Minibinder designs against a YraN family protein

The binder covers a broad surface of a YraN family protein from an Actinomycetes bacterium, spanning a helix, several strands and the neighbouring loops. The middle of this surface is largely hydrophobic, with charged and polar side chains around the rim. All structures and binding outcomes below come from computation, and none from measurement.

Target sequence: MAREHLERLGYRLVARNHRTRLGEIDLIMRTDATLIFVEVKTRRSRYSDAPWDSLHEQKRRQVRRLASAFLSECRLSQSPRNLRFDAIGILLDCQGRLIRLDHIENAF

Starting binder sequence: SSLRSMALNLVAAVKELAKQARPSERENFAAAVERLRKAFLEEVPADSEDDEQVKKEFSLEMKDIIRELRQ

Here is the predicted structure of the unmutated complex.
């Protein structure tokens, strides 16, 4: 569901379920200009309470500043100009059918 | 924690971009990663023990990337 949504918007798949010491990214997608990291949360309408985490504004601003400085310094010939961190929420009914898909750009 | 999510995203980004570095770009890219690693440790506040662990794990990921680029 989430990958198909992003592919319909014109993004291309780079990787799924990318693992690090810090955890796992669900999807990495891209355009020519942008590399997009997507966290996917799926819940059922009656049984899921997982809220979206809100980011502390000060920490978010600082991490974004460091990421921007890094991109300007790394000078890859084909690097994207932008990084973007999105969230996709999927709400299902009791039978596993899609009720709603919420795509939040720059959620992080 | 929210810092863990942001650090995860940034590590994933650096790892993916590192795959795209041509041989002639690897040392410059590695130097940029080292600067990012140090800046993250020095400039990003840690409000908890989990934040401190996140910073340590981030640094280890960056060191691994640098090692692979410079081999």
């Amino acid at each position: 569901m989430a990958r198909e949504h992003l592919e319909r918007l014109g993004y291309r798949l780079v990787a799924r379920n990318h693992r690090t010491r810090l955890g796992e990214i669900d999807l990495i997608m891209r355009t020519d200009a942008t590399l997009i990291f997507v966290e996917v949360k799926t819940r059922r309408s009656r049984y899921s309470d997982a809220p979206w985490d809100s980011l502390h504004e000060q920490k978010r601003r600082q991490v974004r500043r460091l990421a921007s400085a890094f991109l300007s310094e790394c000078r890859l010939s084909q690097s994207p100009r932008n990084l973007r961190f999105d969230a996709i929420g999927i709400l299902l009914d009791c039978q596993g059918r899609l009720i709603r898909l919420d795509h939040i750009e720059n959620a992080f | 924690s929210s810092l863990r999510s942001m650090a995860l995203n940034l590590v994933a980004a650096v790892k993916e971009l590192a795959k795209q570095a041509r041989p002639s770009e690897r040392e410059n890219f590695a130097a940029a990663v080292e600067r990012l690693r140090k800046a993250f440790l020095e400039e990003v506040p840690a409000d908890s023990e989990d934040d401190e662990q996140v910073k340590k794990e981030f640094s280890l990921e960056m060191k691994d990337i640098i090692r692979e680029l410079r081999q």

The binder has 71 residues and three helices. Helix 1 lies across the target's strands and central hydrophobic patch, helix 2 follows the target helix that carries Leu66 and Phe70, and helix 3 sits by the target's Arg21 and Leu22. Each design is made from, and compared with, the best sequence so far, called the baseline.

1. From what the model says, A12D, E25S and L60D together likely diminish binding greatly. The variant cannot be placed reliably on the target, so its contacts are unknown. In the baseline, binder Ala12 rests on target Phe37, binder Glu25 hydrogen-bonds to target Ser77, and binder Leu60 lies against target Arg21. Burying a carboxylate beside Phe37 is a plausible cost, but the replacements cannot be separated.

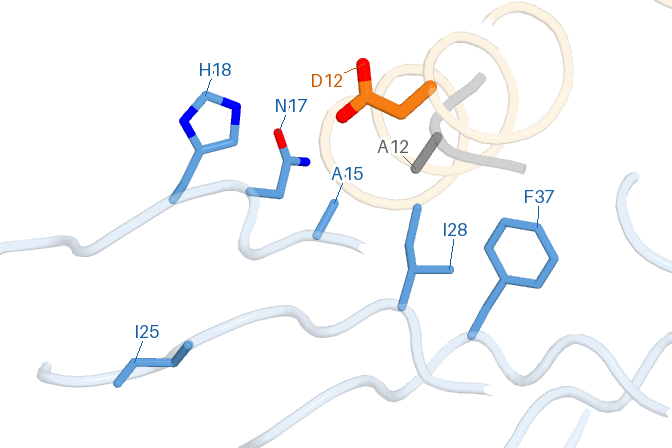
A12D beside target Ile25, Ile28 and Phe37, with the old side chain in gray, the new one in orange and target residues in blue. Each close-up shows one of several predicted models, with close polar atoms joined by dashes; the description keeps to bonds found in a majority of the models.

2. Binding is examined for K15H, and the predicted result is parity with the baseline. In helix 1, the binder's lysine leans on target His18, and the histidine keeps that contact while adding a hydrogen bond. The bond brings no evident benefit, perhaps because water serves these polar groups equally well. The baseline stays.

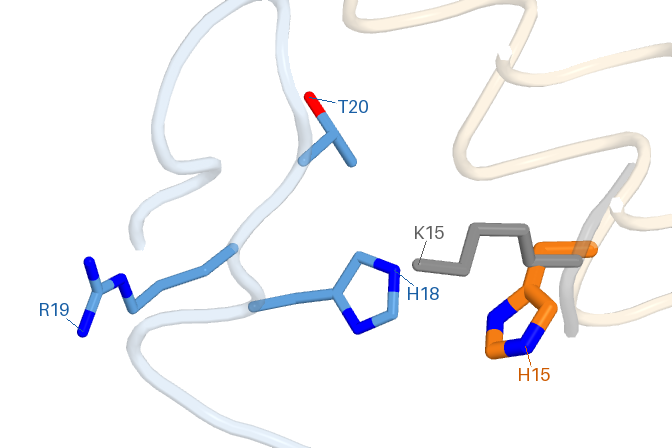
K15H with target His18, Arg19 and Thr20.

3. One would expect the A32P variant to bind about as tightly as the baseline. In helix 2, proline keeps the alanine's contacts with target Phe70 and Glu73 but loses Cys74, and binder Asn28 gives up its hydrogen bonds to the target backbone. Proline often disrupts helices, yet this site appears to accommodate it. The replacement is not kept.

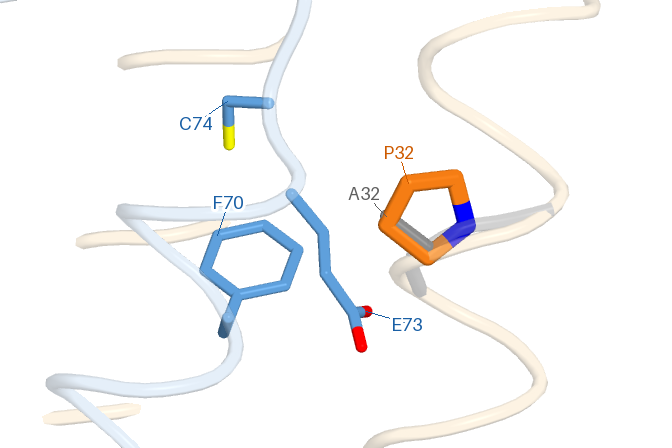
A32P with target Phe70, Glu73 and Cys74.

4. According to the model, L8F, R35D and D51W together likely weaken binding. Binder Leu8 lies along the target's Thr20 to Ile25 stretch, and phenylalanine loses the Thr20 contact. Binder Asp35 turns a salt bridge with target Glu73 into a meeting of negative charges, while binder Trp51 touches target Lys59 without the former salt bridge. Binder Ala7 and Val11 also leave target Leu22. Charge repulsion is a reasonable suspect, though it is not tested alone.

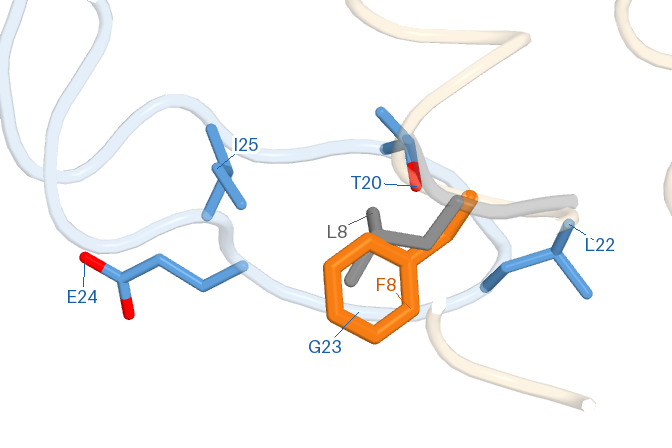
L8F with target Thr20, Leu22, Gly23, Glu24 and Ile25.

5. For L3K, L8P and D51S together, the computed result is parity with the baseline. Binder position 3 only grazes the target with either side chain. Binder Pro8 retains just Leu22 and Gly23 of the target stretch that leucine covers, and binder Ser51 lets go of target Lys59. Binder Phe58 newly reaches target Leu22, and binder Met6 reaches target Phe108, which may compensate. The lost Thr20 contact and Lys59 salt bridge recur from design 4, so they seem insufficient to explain that decline. The baseline stays.

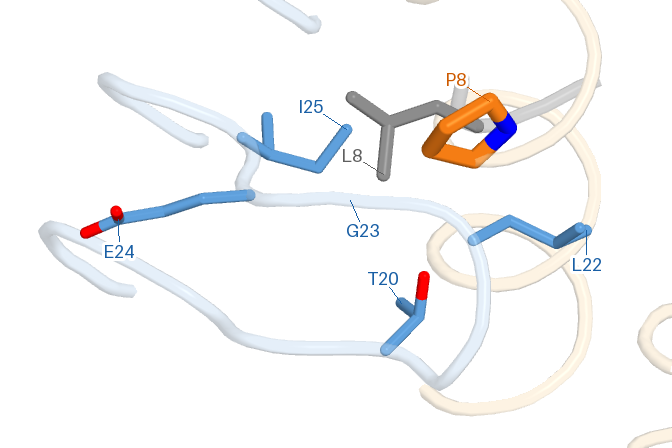
L8P with target Thr20, Leu22, Gly23, Glu24 and Ile25.

6. One would expect the variant with A7E, E25Q and V33G to bind more weakly than the baseline. Binder Glu7 still touches target Leu22, but sets a charge against a hydrophobic side chain. Binder Gln25 stays on target Leu76 without the glutamate's hydrogen bonds to Ser77. Binder Gly33 hardly reaches target Phe70, which valine covers, and glycine tends to loosen a helix. Any of these could contribute.

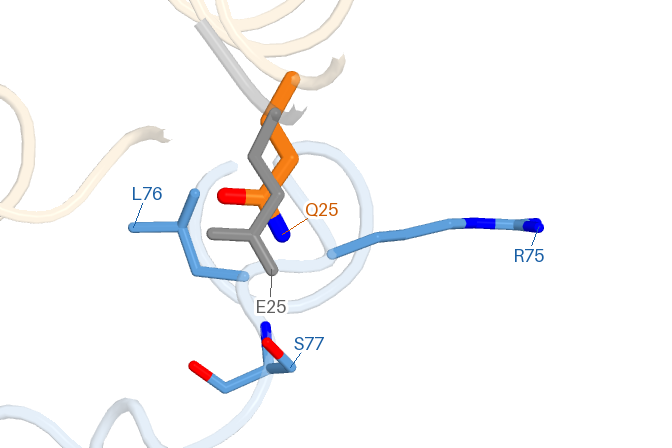
E25Q with target Arg75, Leu76 and Ser77.

7. From what the model says, V14A, K15H and A32P together likely enhance binding. Binder Ala14 still meets target Phe70, binder His15 lies against target His18, and binder Pro32 behaves as in design 3. Helix 1 gains contacts, with its Ser5, Leu10 and Ala12 reaching target Phe108, Val63 and Ile25, respectively. K15H and A32P are each neutral alone, which points toward V14A, although a joint effect remains possible. All three replacements enter the baseline.

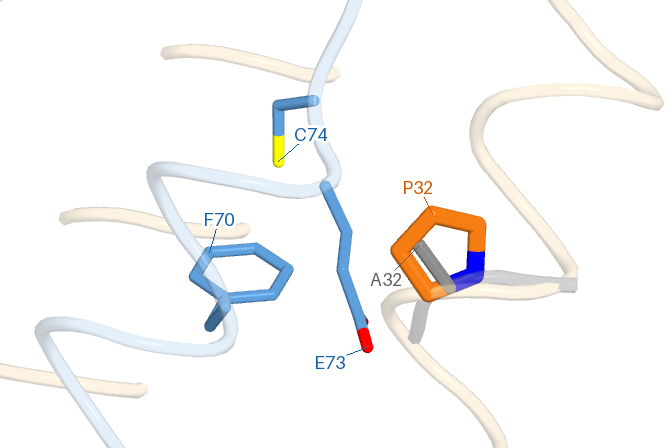
A32P with target Phe70, Glu73 and Cys74.

8. Binding is examined for L17N, and the predicted result is a large loss relative to the baseline. Binder Leu17, in helix 1, sits against target Phe70 and Pro80, whereas asparagine holds no lasting contact. Binder Glu25 also loses its hydrogen bonds to target Ser77. A polar amide is probably a poor match for this hydrophobic corner, and the disturbance seems to spread to the neighbouring target loop.

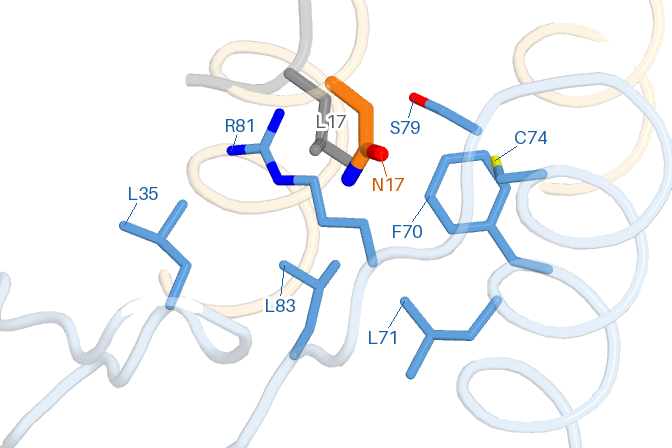
L17N with target Leu35, Phe70, Leu71 and Leu83.

9. One would expect the D51E variant to bind more tightly than the baseline. Both acids, in binder helix 3, form a salt bridge with target Lys59. With glutamate, the backbone of binder Pro45 also hydrogen-bonds to that lysine. The extra methylene may let the lysine settle where it can engage both partners. D51E is carried forward.

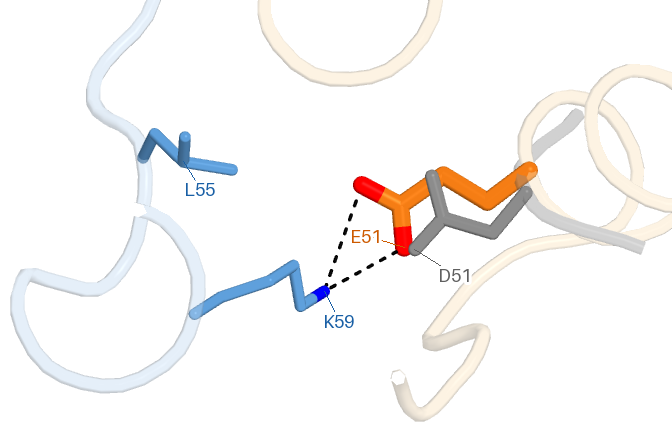
D51E with target Leu55 and Lys59.

10. The model suggests that A14V, which restores the starting residue, likely diminishes binding. Either side chain touches target Phe70. With valine, binder Ser5 loses its hydrogen bond to target Glu39 and its contact with Phe108, and binder Leu10 leaves target Val63, despite gains elsewhere. This isolates a preference for alanine at binder position 14. Its smaller size and greater helix propensity may help helix 1 seat against the target.

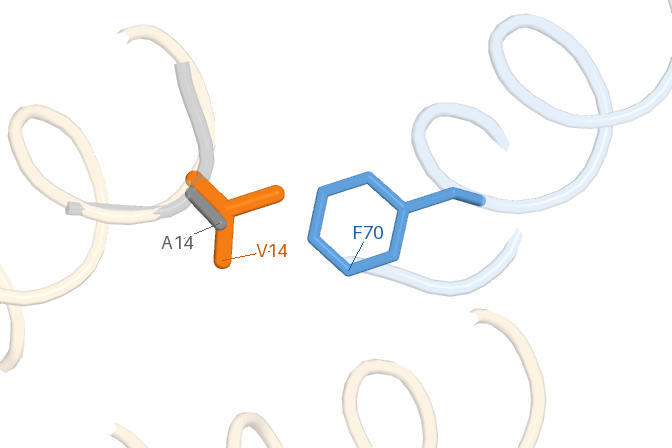
A14V with target Phe70.

11. For E57Y, the computed result is a loss relative to the baseline. Glutamate and tyrosine both lie against target Arg21 and Leu22 from binder helix 3. However, binder Ala7 and Val11 lose Leu22, and binder Ser5 loses its bond to target Glu39. The ring may crowd this target loop, and it removes a negative charge near the arginine.

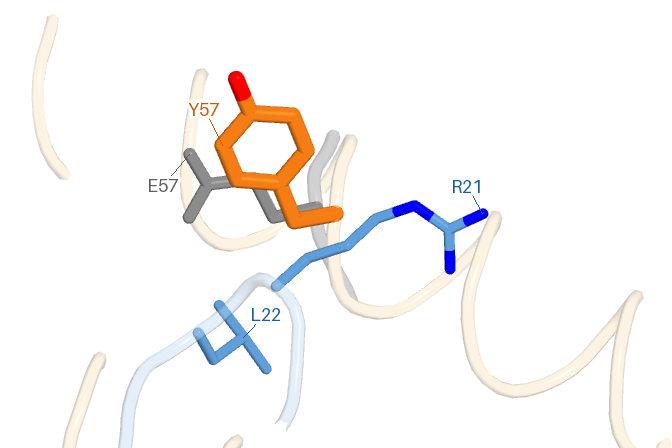
E57Y with target Arg21 and Leu22.

12. One would expect the A13G variant to bind far more weakly than the baseline. The methyl group of binder Ala13 rests on target Phe37, while glycine only brushes Phe37 and Leu35. Binder Leu17 also loses target Phe70, and the bond from binder Ser5 to target Glu39 disappears. Glycine probably leaves a hydrophobic gap and makes helix 1 more flexible.

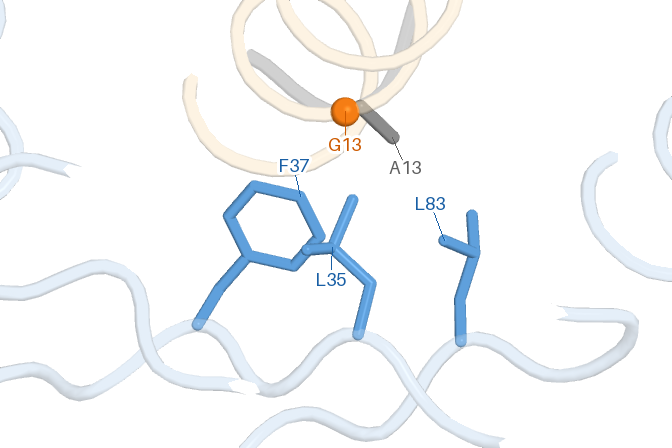
A13G with target Leu35, Phe37 and Leu83.

13. From what the model says, E16H likely has no real effect on binding. Binder Glu16 touches target Val14 and Leu35, and histidine keeps only Leu35. The glutamate has no salt bridge with the target to lose, which may explain the tolerance. The baseline keeps Glu16.

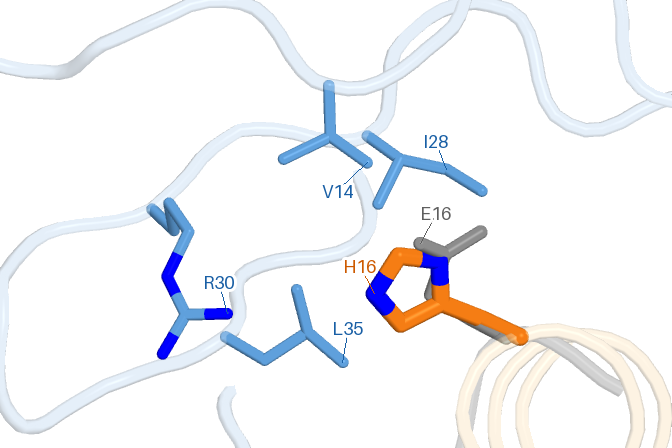
E16H with target Val14, Ile28, Arg30 and Leu35.

14. Binding is examined for A13P, E51D and E57F together, and the predicted result is a large loss. Binder Pro13 keeps target Phe37 and adds Phe85, but interrupts backbone hydrogen bonding within helix 1, whose contacts with target Leu55, Pro80 and Phe108 lapse. Binder Asp51 keeps the salt bridge to target Lys59 yet undoes the gain of design 9. Binder Phe57 stays against target Arg21 and Leu22, much like the disfavored tyrosine. All three may share the cost.

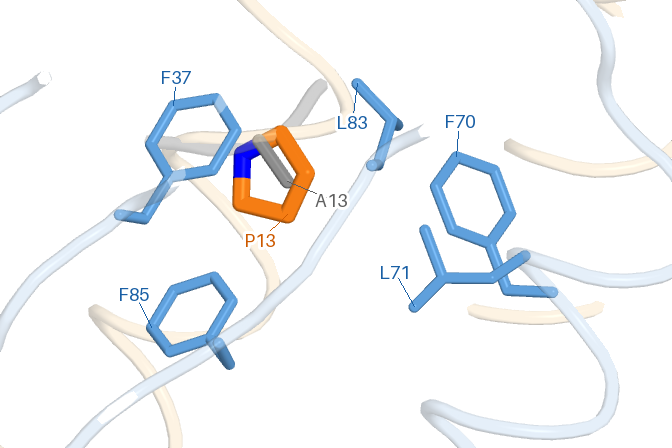
A13P with target Phe37, Phe70, Leu83 and Phe85.

15. One would expect the L17I variant to bind about as tightly as the baseline. Isoleucine keeps target Pro80 but loses Phe70, while binder Ala13 gains target Leu83. Set beside the asparagine of design 8, this suggests that hydrophobic character matters more here than exact shape. Leucine stays in the baseline.

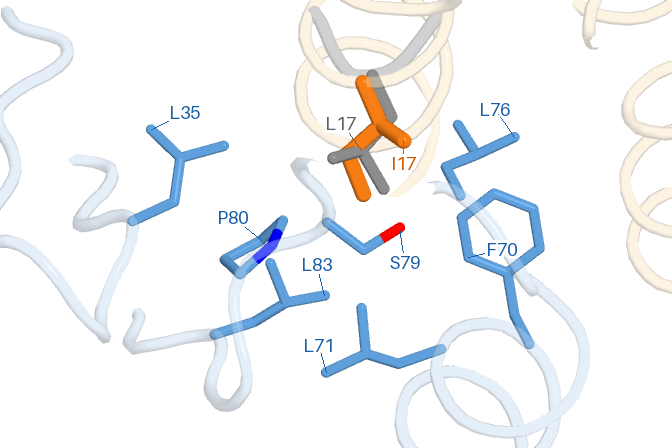
L17I with target Phe70, Leu76, Pro80 and Leu83.

16. According to the model, A13L likely leaves binding much as it is. Leucine extends beyond target Phe37 to Ala67, Phe70 and Leu83, while binder Val11 loses target Thr20 and binder Glu16 loses target Leu35. The pocket apparently has room, but small shifts nearby may offset the benefit of filling it. Alanine is retained.

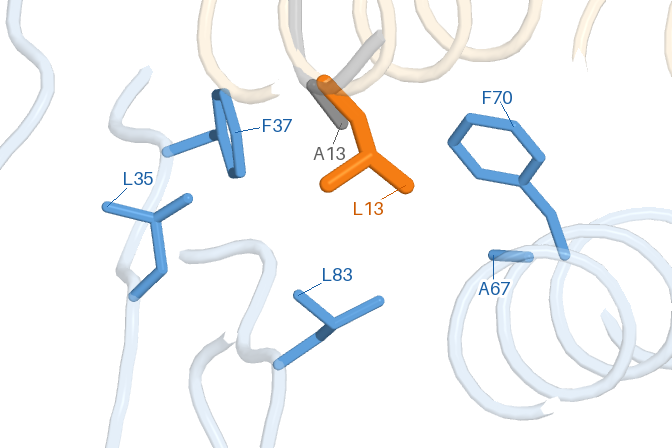
A13L with target Phe37, Ala67, Phe70 and Leu83.

17. For E61Y, the computed result is parity with the baseline. Binder Glu61 forms a salt bridge with target Arg21 and hydrogen-bonds to its backbone. Tyrosine loses these bonds but still lies against target Thr20 and Arg21, and binder Ala7 and Val54 leave target Leu22. The contacts do not explain the tolerance, though the salt bridge from binder Asp64 to Arg21 may help. The baseline stays.

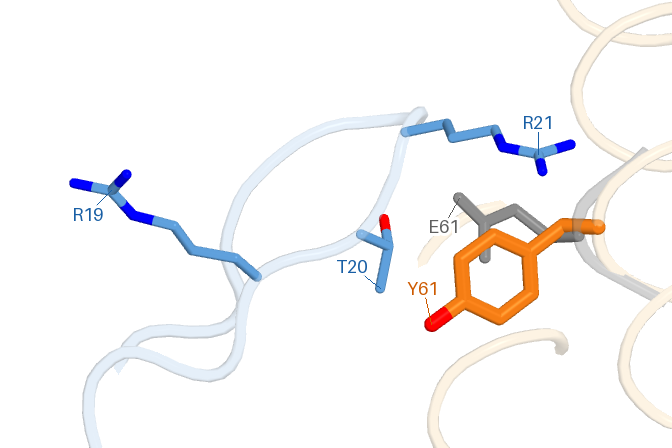
E61Y with target Arg19, Thr20 and Arg21.

18. One would expect the L60A variant to bind more tightly than the baseline. Both side chains touch target Arg21 from binder helix 3, and no other contact changes, so the contacts offer no explanation. A small, helix-friendly residue might leave the arginine more room among the binder's acidic side chains. L60A is kept.

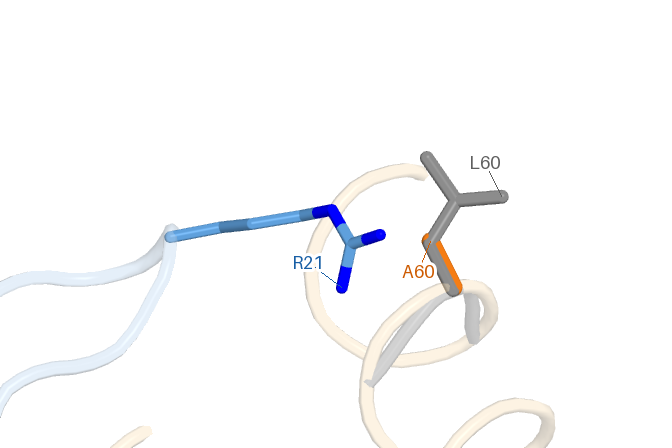
L60A with target Arg21.

The best design overall is design 18, which carries V14A, K15H, A32P, D51E and L60A. It has a confidently modelled interface and is predicted to bind far better than the starting binder.

Final binder sequence: SSLRSMALNLVAAAHELAKQARPSERENFAAPVERLRKAFLEEVPADSEDEEQVKKEFSAEMKDIIRELRQ

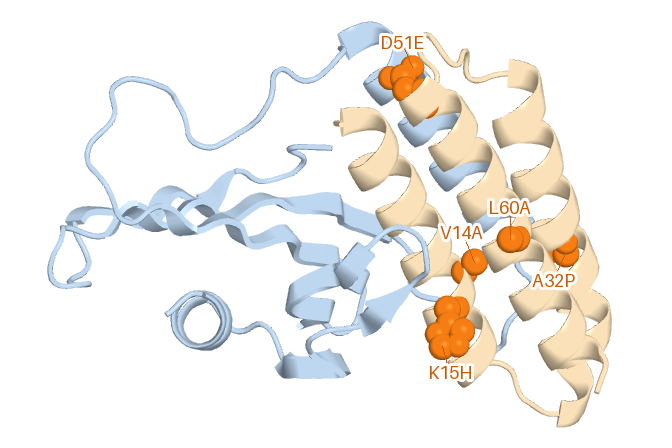
The final complex, with the target in pale blue, the binder in pale orange and side chains that differ from the start as orange spheres.

The predictions favor an intact helix 1 laid closely over the target's hydrophobic patch around Phe37, Phe70 and Pro80. Binder position 13 needs a nonpolar side chain, with alanine and leucine both serving, and position 17 needs a hydrophobic one such as leucine or isoleucine. Position 14, facing target Phe70, prefers alanine to valine. Glycine at 13 and asparagine at 17 are the clearest things to avoid. Aspartate at 12, proline at 13 and glycine at 33 are also suspect, but appear only alongside other replacements.

At the rim, the predictions favor glutamate at binder position 51 for target Lys59. Beside target Arg21, they favor alanine over leucine at binder position 60 and glutamate over an aromatic ring at 57. Keeping binder Glu25 for target Ser77 and binder Arg35 for target Glu73 looks prudent, although neither is tested alone. Binder positions 15, 16, 32 and 61 tolerate the replacements tried. Extra contacts do not guarantee a predicted gain on this target, where a smaller side chain sometimes serves better than a larger one.